# Designing a nanobody against an Actinokineospora CBS domain-containing protein

The target is a CBS domain-containing protein from Actinokineospora.

Target sequence: MTGSGRVCEVMTGQVVGITPDAPVNVALRLMARSAVRHLPVITGERCVGVLHESDLLWHVWASGNDTTPVTQLMRPATPVVGPPTDVRAAAATMAAAVTDVLLVVDEGRLEGILTATDLVRALAG

Starting nanobody, numbered sequentially rather than by an antibody scheme: QVQLVESGGGLVQAGDSLTLSCAASGRTSIIVNSGWFRQHPGKEREFVASINWLDGSTYYADSVKGRFTISRDDVKNMVYLQMNSLKPEDTAVYYCAADRFYRRLISARQVNYWGQGTQVTVSS

Here is the predicted structure of the unmutated complex.
Amino acid sequence: MTGSGRVCEVMTGQVVGITPDAPVNVALRLMARSAVRHLPVITGERCVGVLHESDLLWHVWASGNDTTPVTQLMRPATPVVGPPTDVRAAAATMAAAVTDVLLVVDEGRLEGILTATDLVRALAG
Amino acid sequence: QVQLVESGGGLVQAGDSLTLSCAASGRTSIIVNSGWFRQHPGKEREFVASINWLDGSTYYADSVKGRFTISRDDVKNMVYLQMNSLKPEDTAVYYCAADRFYRRLISARQVNYWGQGTQVTVSS
């Protein structure tokens, strides 16, 4: 497996994103429209957290409030890897942090996200 | 990938109207904002108008407010710029632009995808 399987080769690179003040209903509509289950929260060019579809759906179901700003529901401590990171090392990071998503950042800019599904796809292929 | 193709540019006289069109193709579901920018000879691209695909919000540069209207067709993945009461200072290459982030698209730095541009020339 050496020399193949870098994060930049398997990650989701054409991410859609949202600002912290956007309401949950907008985030859910964007996730549905773009067929994604994670949504980076962006201030300028910096990613400050990640929205998980399940967290948003549970919030709306439990509270009945779909206008809550997404900054209140995001996960702010998502682990970060660089684009050249080995896929096995990224998988280990994901497992250690007990998360299904990593941020892929290069020089402070969000380049993409790496999901557990991306890793499964890479193994299959 | 997303491809943007502009059409509708041309030569018109001051006071005339013109409609620009932008067709989006490819993975268009990742386009959150579309917009129009223009580049005058020897100058940087400047913001003209933008529209958000989720909520329909629109924004306009002060120089075009009241004269230009941006609109969209979700089914055809088209964005339009209706330009009325054209002035010689509107002469520029007009670029279709797209942004993947839910935010106000008002700066060229925010643009993820550009079209090739269409020339609009307004003679006095």

All structures and binding outcomes here are computed predictions, not measurements.

## CDR3 and its neighboring loops

What happens with V32->L and Y102->K? The binder's V32, in CDR1, grazes target V16, L30 and R33. Its Y102, in CDR3, makes backbone hydrogen bonds with target G17 and T19 and rests against I18, A22 and V26.

Result: The pair is predicted to be severely damaging, leaving no reliable binding geometry. Lysine may suit that greasy patch poorly, though leucine could also contribute.

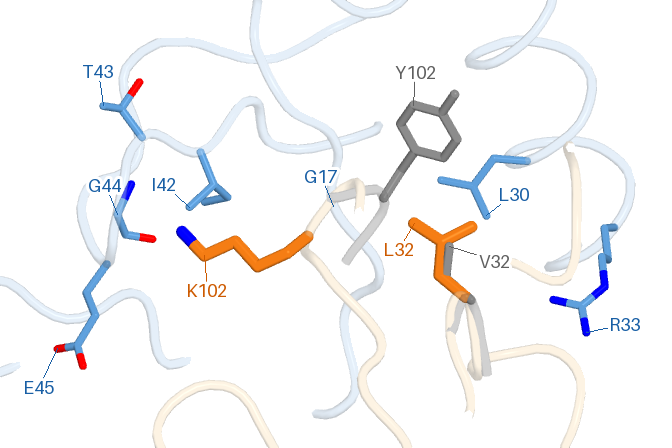
Y102->K and V32->L, overlaid on the earlier pose near target G17, L30, R33 and I42, with old side chains gray, new ones orange and target residues blue. Dashes in these pictures mark polar contacts in a single prediction; only those that persist from model to model count as bonds in the text.

How do F101->L and R103->Y fare in CDR3? F101 lies against target V16, G17 and I42, while R103 only brushes T19 and G44.

Result: Predicted affinity decreases sharply, and no convincing complex forms. Both substitutions flank Y102, so either might disturb its backbone pairing.

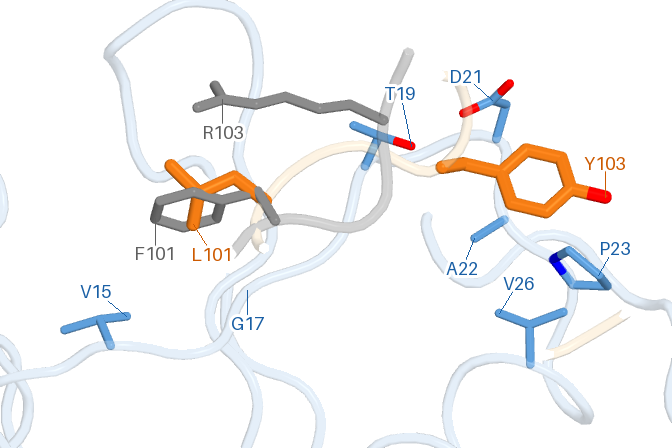
F101->L and R103->Y, with target V15, G17, T19 and A22.

What about L54->I and Y113->F? In CDR2, L54 touches target L30 and hydrogen-bonds through its backbone to R29. In CDR3, Y113 hydrogen-bonds to target Q14.

Result: The substitutions are predicted to be tolerated, with about no change, and the starting design remains the reference. Binder I54 contacts target V26 and L30, F113 leans on Q14, and W53 gains contact with R33. New packing may offset the lost hydrogen bonds.

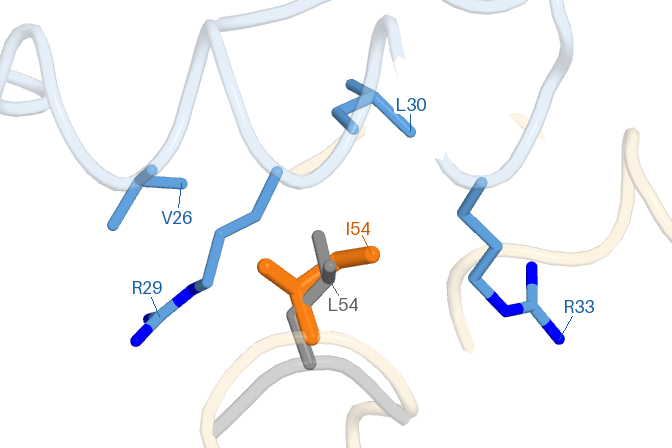
L54->I beside target V26, R29, L30 and R33.

What do two tryptophans do, T28->W and F101->W? CDR1's T28 hardly reaches target R33, and F101 covers V16, G17 and I42.

Result: This design is expected to be a far weaker binder and has no dependable pose. Tryptophan may crowd the target at 101, but its effect cannot be separated from the change at 28.

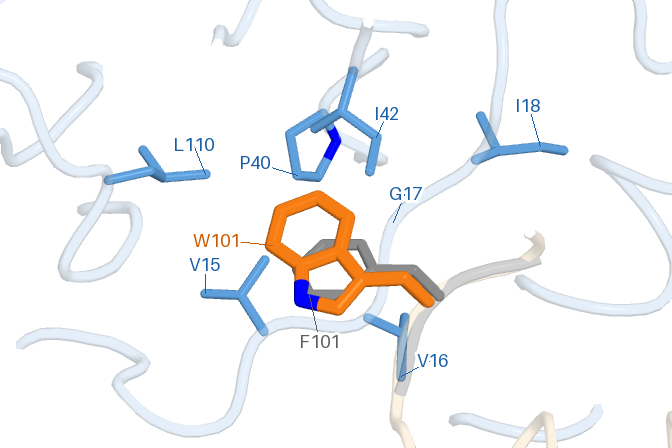
F101->W among target V16, G17, I18 and I42.

Do D99->E and I106->T matter? Neither original CDR3 residue keeps steady contact with the target.

Result: The design comes out ahead in the prediction and becomes the reference. The new residues make no steady contact either. Elsewhere, binder W53 meets target R33 and binder R103 hydrogen-bonds to the backbone of G44, while R100 and F101 lose contact with target V16. The loop may settle differently, but the contacts do not establish a cause.

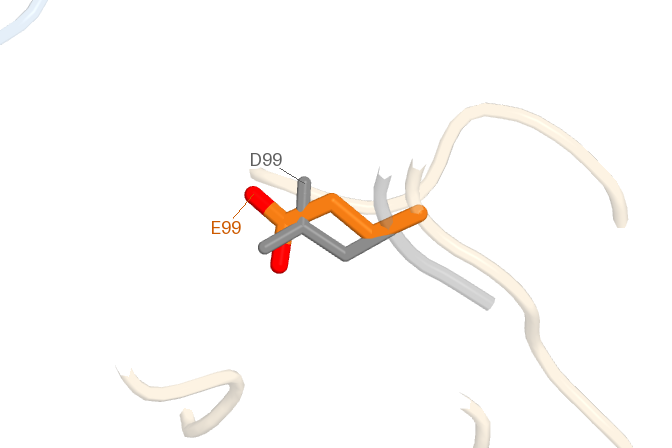
D99->E, with no target residue close enough to draw.

## Around the target helix and the G17 loop

What follows from S29->P and R103->L? The backbone of binder S29, in CDR1, hydrogen-bonds to target R33 and S34. R103 now rests on target T19 and bonds to G44.

Result: The pair is predicted to destabilize the complex severely, and its pose is uncertain. Proline lacks a backbone NH and leucine's side chain cannot hydrogen-bond, so either could remove a polar anchor.

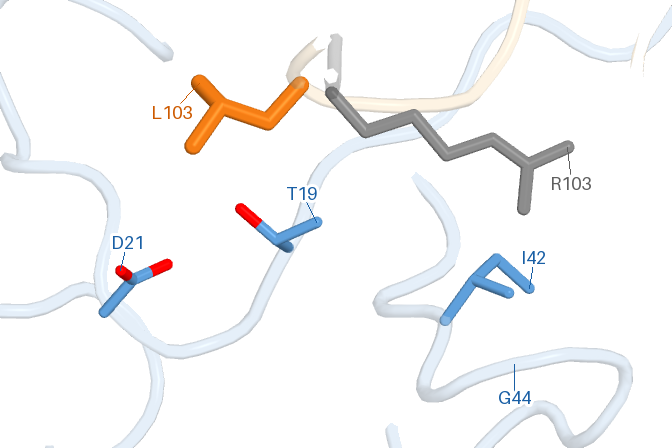
R103->L, overlaid on the earlier pose near target T19, D21, I42 and G44.

How does the binder respond to L54->W and F101->A? L54 contacts target R29 and L30, with a backbone bond to R29, and F101 touches G17 and I42.

Result: It falls far behind in the prediction, without a credible docking arrangement. Tryptophan may be too bulky beside the helix, or alanine too small to cover I42.

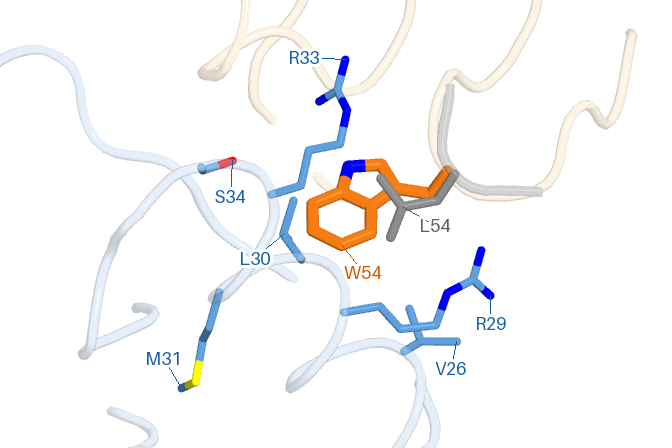
L54->W, overlaid on the earlier pose beside target V26, R29, L30 and R33.

What if CDR1 takes S29->A and I31->A? Both original residues hydrogen-bond through their backbones to target R33, and S29 also to S34.

Result: Predicted affinity decreases steeply, and the binder cannot be placed with confidence. Alanine retains those backbone groups, so the original side chains may help hold the loop in shape.

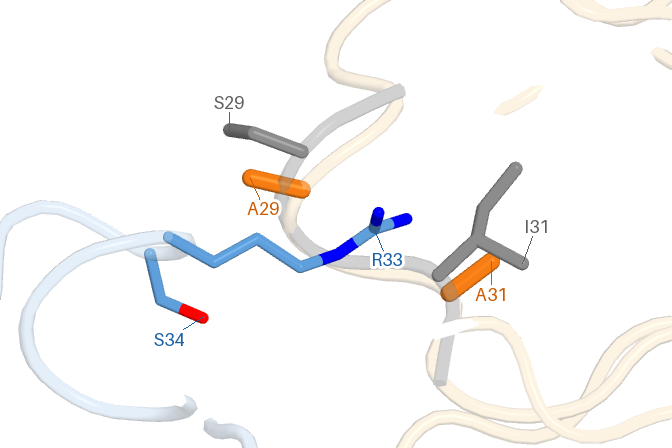
S29->A and I31->A beside target R33 and S34.

What is the effect of two acids, S29->E and V32->D? S29 bonds to target R33 and S34, and V32 lightly touches V16, L30 and R33.

Result: They are predicted to be highly damaging, with no trustworthy pose. Although target R33 is positive, placing a charge near hydrophobic V16 and L30 may be costly.

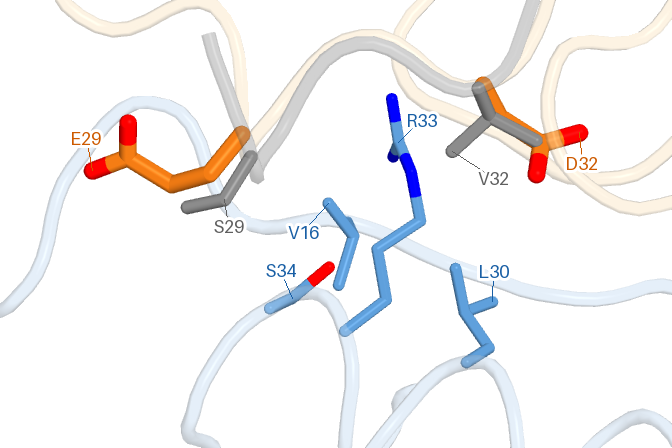
S29->E and V32->D near target V16, L30, R33 and S34.

Where do N52->S and F101->G lead? CDR2's N52 has no lasting target contact, whereas F101 sits against G17 and I42.

Result: A much weaker binder is expected, and no clear binding mode emerges. Glycine offers no side chain to target I42 and may loosen CDR3.

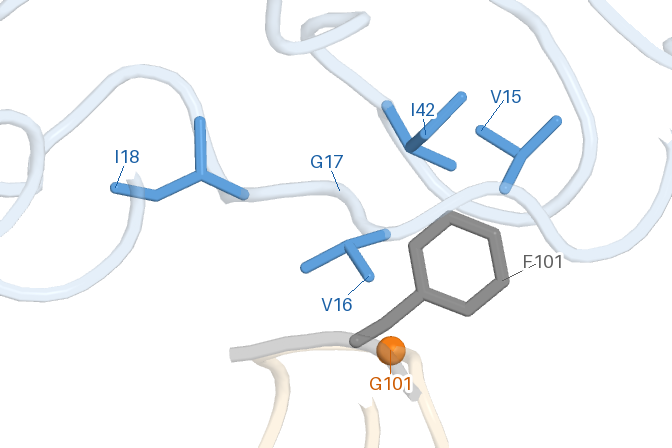
F101->G, overlaid on the earlier pose near target V16, G17, I18 and I42.

And two valines, L54->V and F101->V? L54 meets target R29 and L30, and F101 meets G17 and I42.

Result: The pair is predicted to be advantageous and is carried forward as the reference. V54 preserves leucine's contacts, V101 adds target I18, and binder R109 gains a salt bridge to target E45. Valine favors an extended backbone, which may suit position 101 better than leucine, tryptophan, alanine or glycine, though none is tested alone.

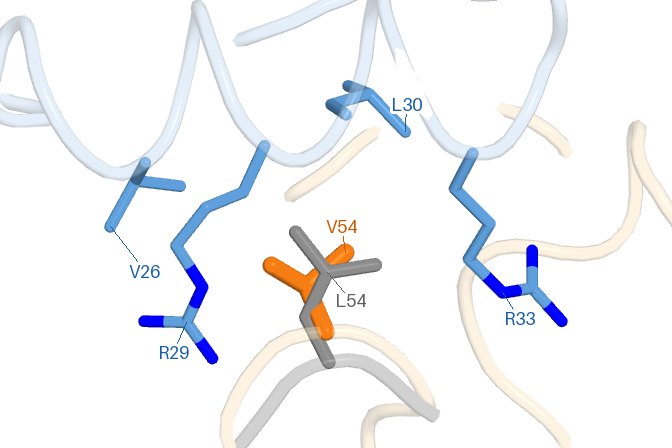
L54->V beside target V26, R29, L30 and R33.

## Aromatic and polar contacts across the loops

What comes of Y102->S and Y113->I? Y102 pairs with the backbone of target G17 and T19 and covers I18, A22 and V26. Y113 bonds to Q14.

Result: Predicted affinity decreases. S102 keeps only the G17 bond and the I18 contact, and I113 has no steady partner. Binder V32 gains target V16, but binder S29 loses its bond to R33 and the salt bridge disappears. The smaller side chains probably leave useful surface uncovered.

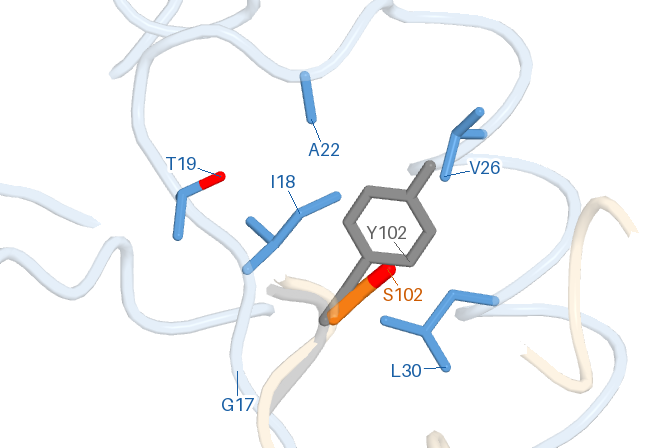
Y102->S with target G17, I18, T19, A22 and V26.

How do W53->I and R100->W compare with the reference? CDR2's W53 rests on target R33. CDR3's R100 lies along Q14 and V15, hydrogen-bonds to the V15 backbone and pairs backbone to backbone with G17.

Result: The design comes out behind in the prediction. I53 still touches R33, and W100 keeps everything except the V15 bond. Binder Y102 gains target L30, but V54 stops packing against R29 and Y113 loses its Q14 bond. The missing hydrogen bonds may account for the decline.

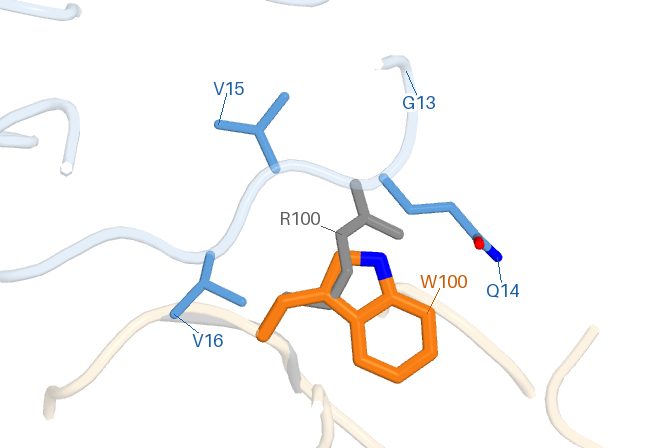
R100->W beside target G13, Q14, V15 and V16.

What do S29->N and N52->S bring? Binder S29 makes backbone bonds to target R33 and S34, while N52 has no steady partner.

Result: They are predicted to stabilize the complex, giving a new reference. N29 keeps the S34 bond and now packs against that residue, while S52 makes no steady contact. The bond from position 29 to R33, V54's packing on target R29 and the salt bridge are lost, so the contacts explain little of the gain. Since N52->S appears here too, F101->G is the likelier cause of their earlier joint setback.

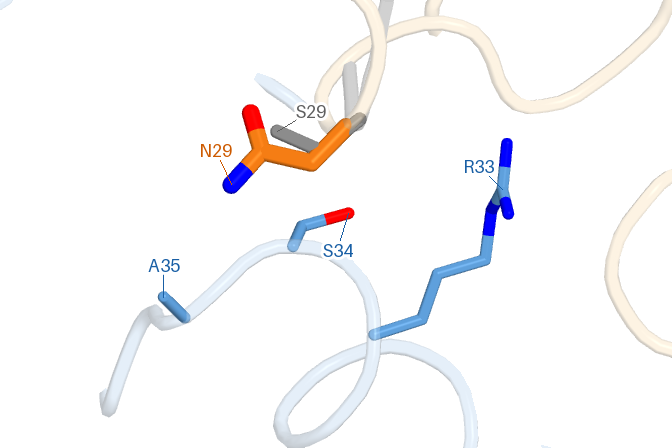
S29->N beside target R33, S34 and A35.

What happens with V32->W and R103->N? V32 now sits against target L30, and R103 touches T19 and bonds to the G44 backbone.

Result: The pair is predicted to be very damaging, and the pose becomes unreliable. Tryptophan may not fit beside L30, and asparagine may be too short to reach G44.

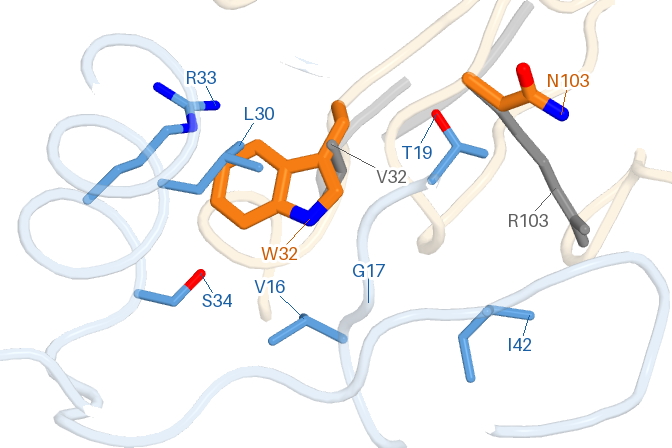
V32->W and R103->N near target V16, T19, L30 and I42.

## What the predictions favor at this interface

The best design carries S29->N, N52->S, L54->V, D99->E, F101->V and I106->T. It has a confidently modelled interface and is expected to be a far stronger binder than the starting nanobody.

Its sequence: QVQLVESGGGLVQAGDSLTLSCAASGRTNIIVNSGWFRQHPGKEREFVASISWVDGSTYYADSVKGRFTISRDDVKNMVYLQMNSLKPEDTAVYYCAAERVYRRLTSARQVNYWGQGTQVTVSS

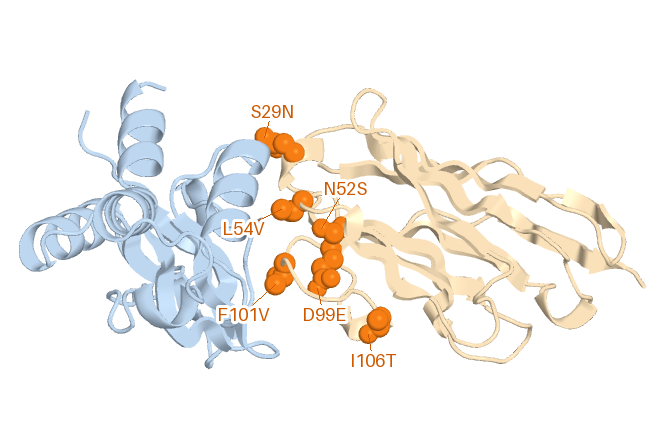
The whole final complex, with the target pale blue, the binder pale orange and side chains that differ from the start as orange spheres.

The predictions favor a CDR3 whose backbone pairs with target G17 and T19. Along it, they prefer arginines at 100 and 103 to reach the backbones of target V15 and G44, a compact, branched valine at 101 against I18 and I42, and tyrosine at 102 over I18, A22 and V26. An aromatic at binder 113 suits target Q14.

Against the target helix, they favor a small, neutral polar residue at binder 29, valine at 32 and a modest aliphatic side chain at 54, with I31 and W53 retained beside target R33. Binder E99, T106 and S52 accompany predicted gains without steady target contact.

The predictions argue against bulk or charge at binder 32, tryptophan at 54, very large or very small residues at 101, and replacing R100, Y102 or R103. Because every design changes two residues, these preferences for individual positions remain inferences.